Biochemist: The target is a colicin D C-terminal domain-containing protein from Duganella: MNTGYRWMHFRMKRLQHTFRHARNFGVLGTSNKNTLAAFRRALLAHIASPHTTVLEGYYRNRPVTHFIDLRSGLNVMRGADGYYLSGWRLNERQFGCLLNSGRVGGAKS

The starting nanobody, numbered sequentially, is: QVQLVESGGGLVQAGGSLRLSCAASGSTSNEIGMGWYRQAPGKERELVAAIKPFDSLKYADSVKGRFTISRDNAKNTVYLQMNSLKPEDTAVYYCNFLQVGNRRFSITKQTYWGKGTPVTVSS

Predicted structure:
Amino acid sequence: MNTGYRWMHFRMKRLQHTFRHARNFGVLGTSNKNTLAAFRRALLAHIASPHTTVLEGYYRNRPVTHFIDLRSGLNVMRGADGYYLSGWRLNERQFGCLLNSGRVGGAKS
Amino acid sequence: QVQLVESGGGLVQAGGSLRLSCAASGSTSNEIGMGWYRQAPGKERELVAAIKPFDSLKYADSVKGRFTISRDNAKNTVYLQMNSLKPEDTAVYYCNFLQVGNRRFSITKQTYWGKGTPVTVSS
């Protein structure tokens, strides 16, 4: 396994837009400079963890790398361009779809 | 590769208890299920108990209330506490490990089995 895959870049607008999921990563409170920095750090820690499973798949129609904690369902998605796309704790249905088809948020195959 | 080692089987009188252990070693990351199956002579292998993702537990109807599956994540070990044993619980008990992987953008799954640990319940 190539641990070089456990990095990603961020676009601030994307981080701000997805801050609605920050509670899933232990970041509480409203969006501001400090909580956005904490959210980015939590996302990086998640993908760097060797306990997080790396699966190539899709978010809707987009190829992504899923960084999934198989016990909790906590998932972070990185786009093919190496940038953070989104992440949240998958519900049971979403988790099942990921494990069966590699897809989150798409049509059932 | 994953290796599974079961232990704790043996001979016990009806009404007794046994605790089975299954230790997983090797490339144990990406696990999506561990559990116990059993196979009695002349019968097909059947699920006994499993731990699934989100700590979801599944038991065969025949063992509900008598058997308890649990795990020690630090040791990659799953246990089966078998109480109120009956002669019909006599079987070889097999540990099972299910693992997810990736081939390009397709999900793959691999199942590993232990060699089994015999359990005999005498009346």

The structures and effects discussed here come from a structural model, so they are plausible predictions rather than measurements.

Does predicted binding rise after V100L/G101R/I107N?

Structural biologist: No, it falls. In CDR3, I107 lay against target L55 and L99 through G102, whereas asparagine only hydrogen-bonds to the backbone of target L98 and L99. L100 adds target L55, and R101 finds no partner. Losing the isoleucine's hydrophobic packing may be the cost.

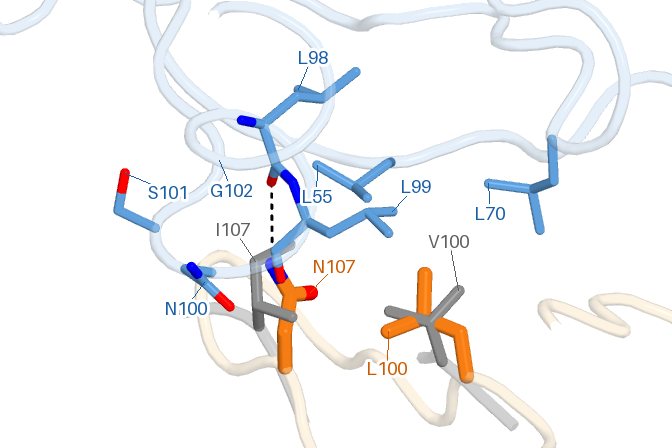
I107N and V100L near target L55, L70 and L99, with old side chains gray, new ones orange and target residues blue. In every panel, a dashed line is a polar contact in that particular model; only those that persist from model to model count as bonds in the text.

Biochemist: Is N30F/E31D/F54I predicted to bind more strongly than the working design, or more weakly?

Structural biologist: Far more weakly, with no reliable pose. N30 in CDR1 had hydrogen-bonded to target T53, which a phenylalanine side chain cannot do, and F54 in CDR2 had rested on target G73, N91, E92 and F95. Either loss could matter.

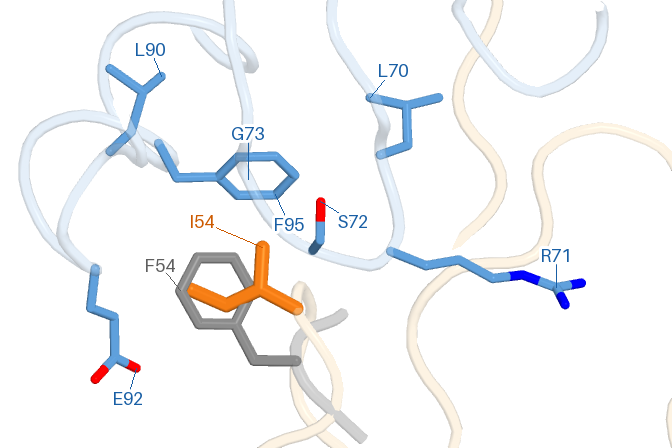
F54I near target G73, E92 and F95.

Biochemist: Any predicted benefit from V100A/F105L/I107Y?

Structural biologist: None, it's a major liability, and the model cannot place the binder confidently. V100 and I107 both touched target L99, while F105 covered target E56 through Y58 and P63. Reshaping all three may spoil the fit of CDR3.

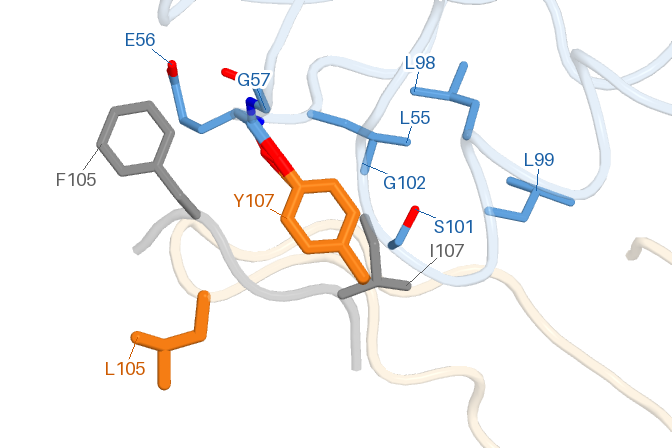
I107Y and F105L near target L55, E56 and L99.

Biochemist: Does G101R/F105G/S106P raise predicted binding?

Structural biologist: No, it drops. Glycine gives up the contacts of F105's ring, and neither R101 nor P106 engages the target. Binder V100 also leaves target L70, and N102 loses its hydrogen bond to target E56, suggesting a disturbed loop.

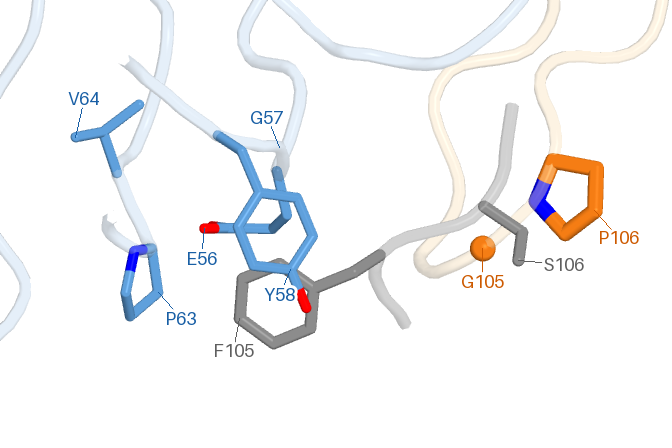
F105G and S106P near target E56, Y58 and P63.

Biochemist: Stronger or weaker with P53T?

Structural biologist: Neither, predicted binding is about equal. Threonine sits against target F95 as proline did, so another small residue seems to serve in this CDR2 position.

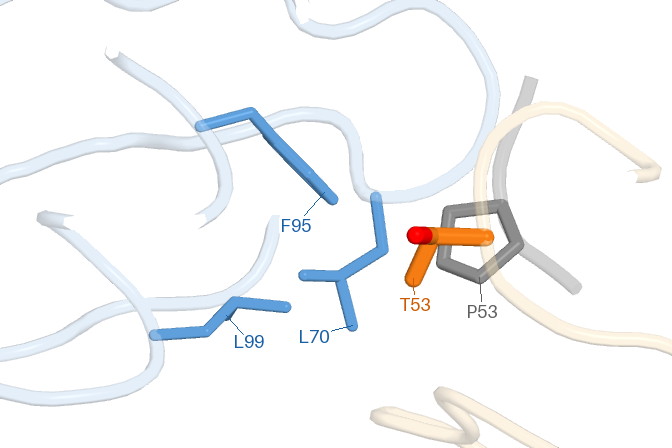
P53T near target F95 and L99.

Biochemist: Is a benefit expected from I32V/R104Y/K109Y?

Structural biologist: No predicted benefit, no harm. The smaller V32 still reaches target L70 and L99, and position 104 only grazes the target either way. Y109 swaps lysine's hydrogen bond to target N100 for one to the backbone of target L99.

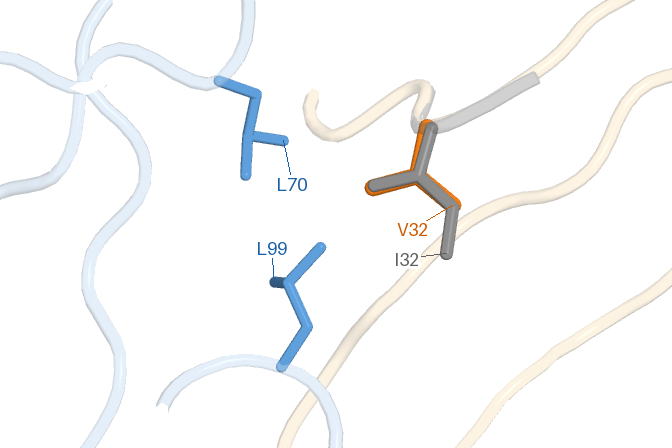
I32V near target L70 and L99.

Biochemist: Does binding go up in the model after F54Y/N102Y/I107E?

Structural biologist: No, predicted binding falls steeply, and no dependable pose emerges. N102 had gripped target L55 and E56, and F54 lay on target F95. Glutamate at 107 would bring a charge to the target's leucines, a plausible but unisolated cause.

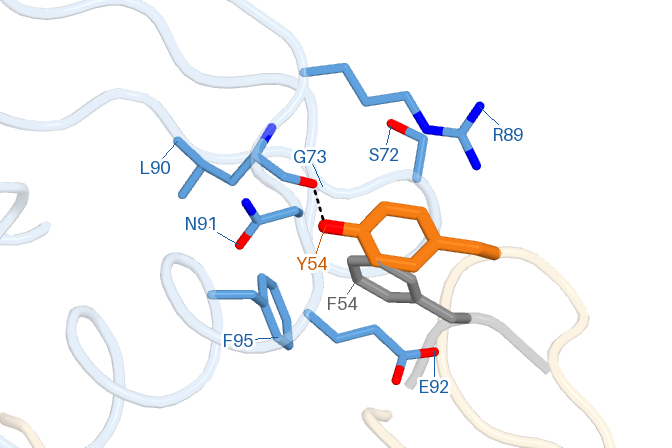
F54Y near target N91, E92 and F95.

Biochemist: Which describes F54L/G101N/K109D, a stronger predicted binder or a weaker one?

Structural biologist: A much weaker one. L54 keeps target E92 and F95 and gains a backbone hydrogen bond with target R71, but lets go of G73 and N91. D109 loses the bond to target N100, and N101 makes no lasting contact. Binder I32 and V100 each lose a target leucine, so the damage appears widespread.

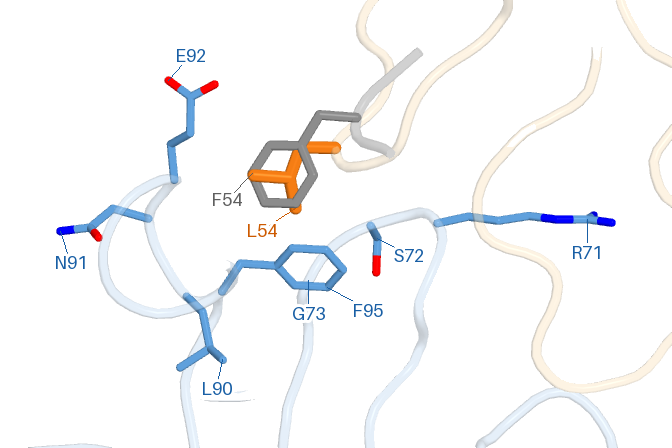
F54L near target R71, E92 and F95.

Biochemist: Any modelled gain from N30F/P53F/F105Y?

Structural biologist: None, it's a large setback, and the binder shifts. F30 trades the hydrogen bond to target T53 for contact with L70 and R71. F53 spreads from target F95 to G96 and L99, while Y105 moves toward target Y5 and V54. The added bulk may push the binder out of register.

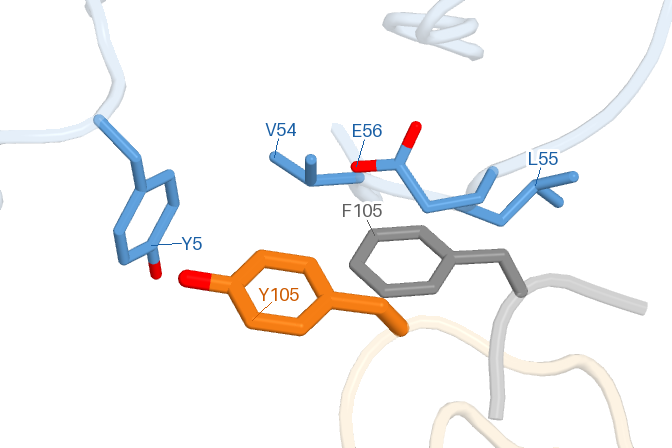
F105Y near target Y5, V54 and E56, with the old binder laid onto the new pose.

Biochemist: Does predicted binding improve with E31I/I107F/K109N?

Structural biologist: No, it falls sharply, leaving no trustworthy pose. E31 hardly touched the target, so I suspect the rigid ring replacing I107 beside target L55 and L99, or the loss of K109's reach to target N100.

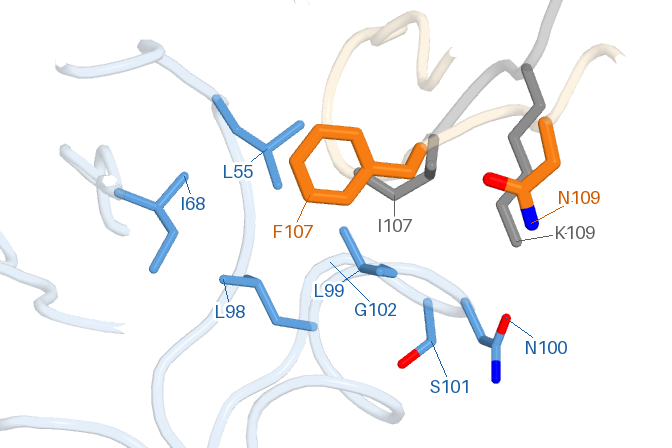
I107F and K109N near target L55, L99 and N100.

Biochemist: Is S29N/L98I/N102Q stronger or weaker in the model?

Structural biologist: A stronger predicted binder, and it becomes the working design. The longer Q102 keeps asparagine's contacts with target L55 and E56, including the hydrogen bond to E56's backbone. Positions 29 and 98 make no steady contact, and binder F105 actually leaves target G57, Y58 and P63. The contacts don't explain this gain.

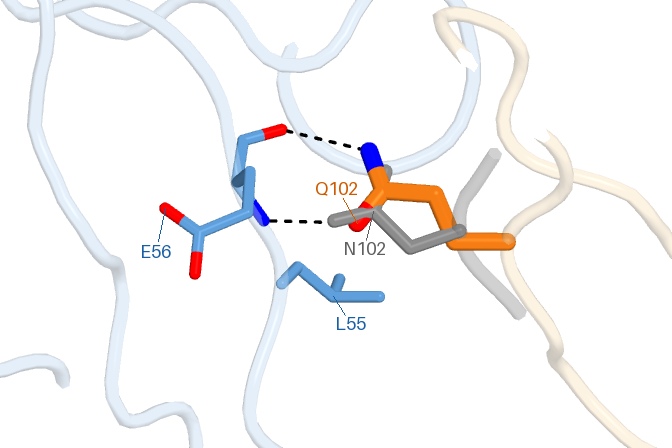
N102Q near target L55 and E56.

Biochemist: Any predicted advantage in E31I/P53W/I107L?

Structural biologist: None, it's a severe liability. In the working design E31 forms a salt bridge with target R71, which isoleucine cannot. L107 touches target L55 as well as L99, and W53 extends from target F95 to E92, G96 and L99. The pose shifts and binder N30 loses target T53. As with phenylalanine, a large ring at 53 may displace the binder.

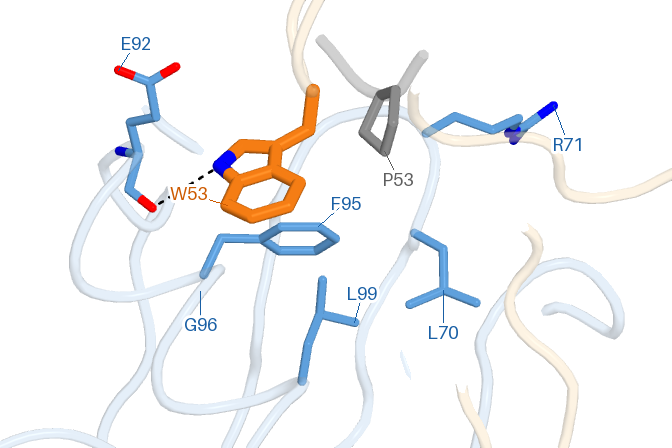
P53W near target E92, F95 and L99.

Biochemist: Does E31D/F54Y/G101R lift predicted binding?

Structural biologist: No, it stays about flat. D31 preserves the salt bridge with target R71, and R101 stays clear of the target. Y54 keeps most of the ring's packing and adds hydrogen bonds to the backbone of target L90 and N91, without evident reward.

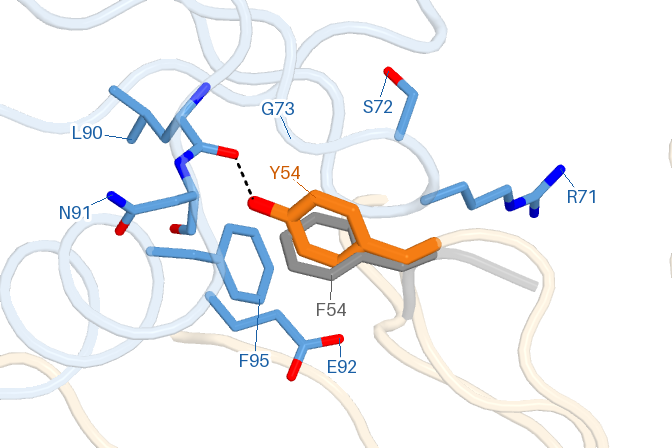
F54Y near target L90, N91 and F95.

Biochemist: Would N30T/V100W/I107Y be a stronger predicted binder or a weaker one?

Structural biologist: A far weaker one. T30 leaves target T53 for L70. W100 expands from target L70 onto L55 and L99, while Y107 moves off L99 toward target N100 through G102. Binder E31 also loses its salt bridge. Two large rings may crowd a surface that suits compact aliphatic residues.

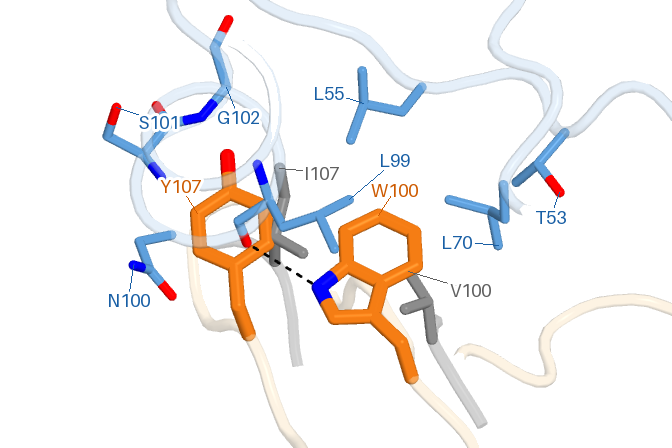
I107Y and V100W near target L55, L70 and L99.

Biochemist: Any binding benefit from S56K?

Structural biologist: Yes, a predicted benefit, and it is carried forward. Serine at this CDR2 position had no steady partner, whereas lysine lies against target E92 and forms a salt bridge with it. Its length and positive charge probably explain the gain, though binder I107 also picks up target L55.

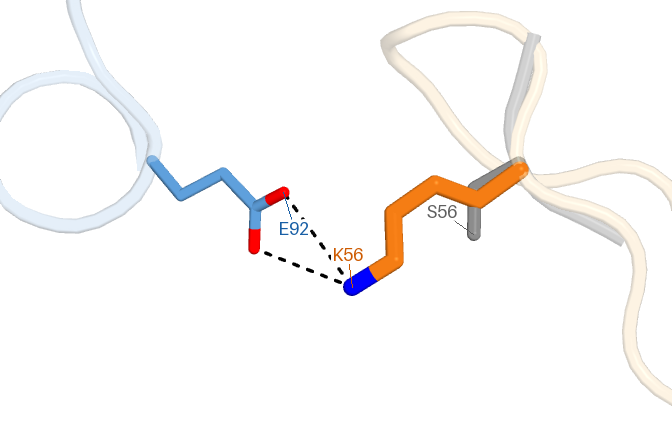
S56K near target E92.

Biochemist: Does predicted binding rise after N30S/E31I/I32L?

Structural biologist: Yes, it rises, making this the working design. S30 holds the hydrogen bond to target T53 with a smaller side chain. Position 31 only brushes target L70, before and after. L32 keeps target F95 and L99 but releases L70. No contact is added, so the reason is unclear.

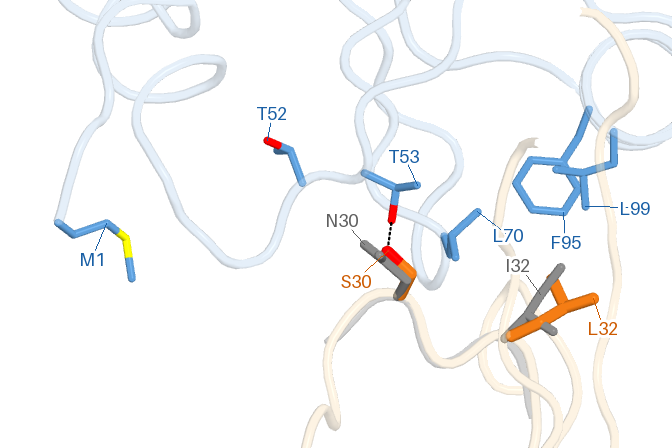
I32L and N30S near target T53, F95 and L99.

Biochemist: Stronger or weaker with F54Y alone?

Structural biologist: Neither, it is predicted to bind about equally, so phenylalanine stays. Both rings rest on target S72, G73, E92 and F95. Tyrosine adds hydrogen bonds to the backbone of target L90 and N91, which perhaps only repay the cost of taking its hydroxyl out of water.

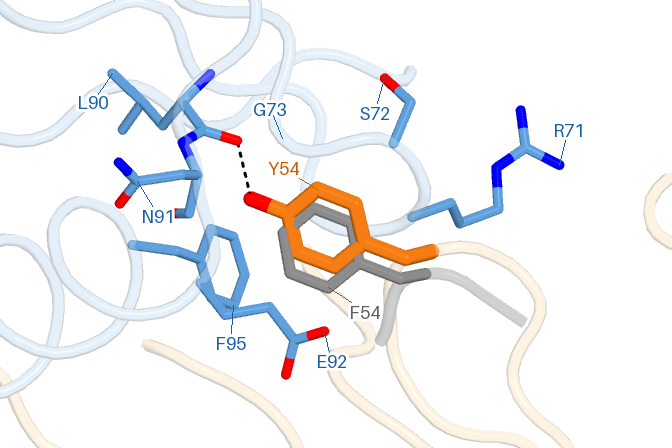
F54Y near target G73, L90, N91 and F95.

Biochemist: Which design is best overall?

Structural biologist: The one carrying S29N/N30S/E31I/I32L/S56K/L98I/N102Q, predicted to bind far better than the start, with a confidently modelled interface: QVQLVESGGGLVQAGGSLRLSCAASGSTNSILGMGWYRQAPGKERELVAAIKPFDKLKYADSVKGRFTISRDNAKNTVYLQMNSLKPEDTAVYYCNFIQVGQRRFSITKQTYWGKGTPVTVSS

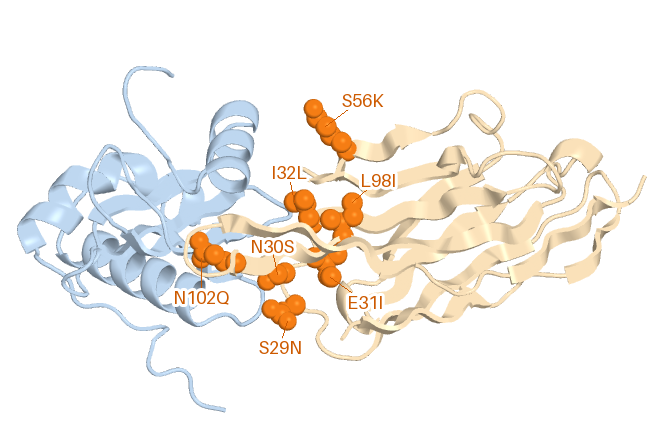
The final complex, target pale blue and binder pale orange, with side chains that differ from the start as orange spheres.

Biochemist: What does this target want from a binder?

Structural biologist: The predictions favor covering its hydrophobic L55, L70, F95 and L99 with modestly sized side chains: binder L32, V100 and I107, plus proline or threonine at 53. Binder position 54 suits phenylalanine or tyrosine, lying against target G73, E92 and F95.

Around that core, they favor serine or asparagine at 30 to hydrogen-bond to target T53, glutamine or asparagine at 102 for the backbone of target E56, and lysine at 56 to pair with target E92. That lysine is the only gain traced to a single change.

They disfavor large rings at binder positions 30, 53 and 100, and any tested replacement of I107, although those changes always came with others. Extra contacts are no guarantee, especially when they cost the binder its existing pose.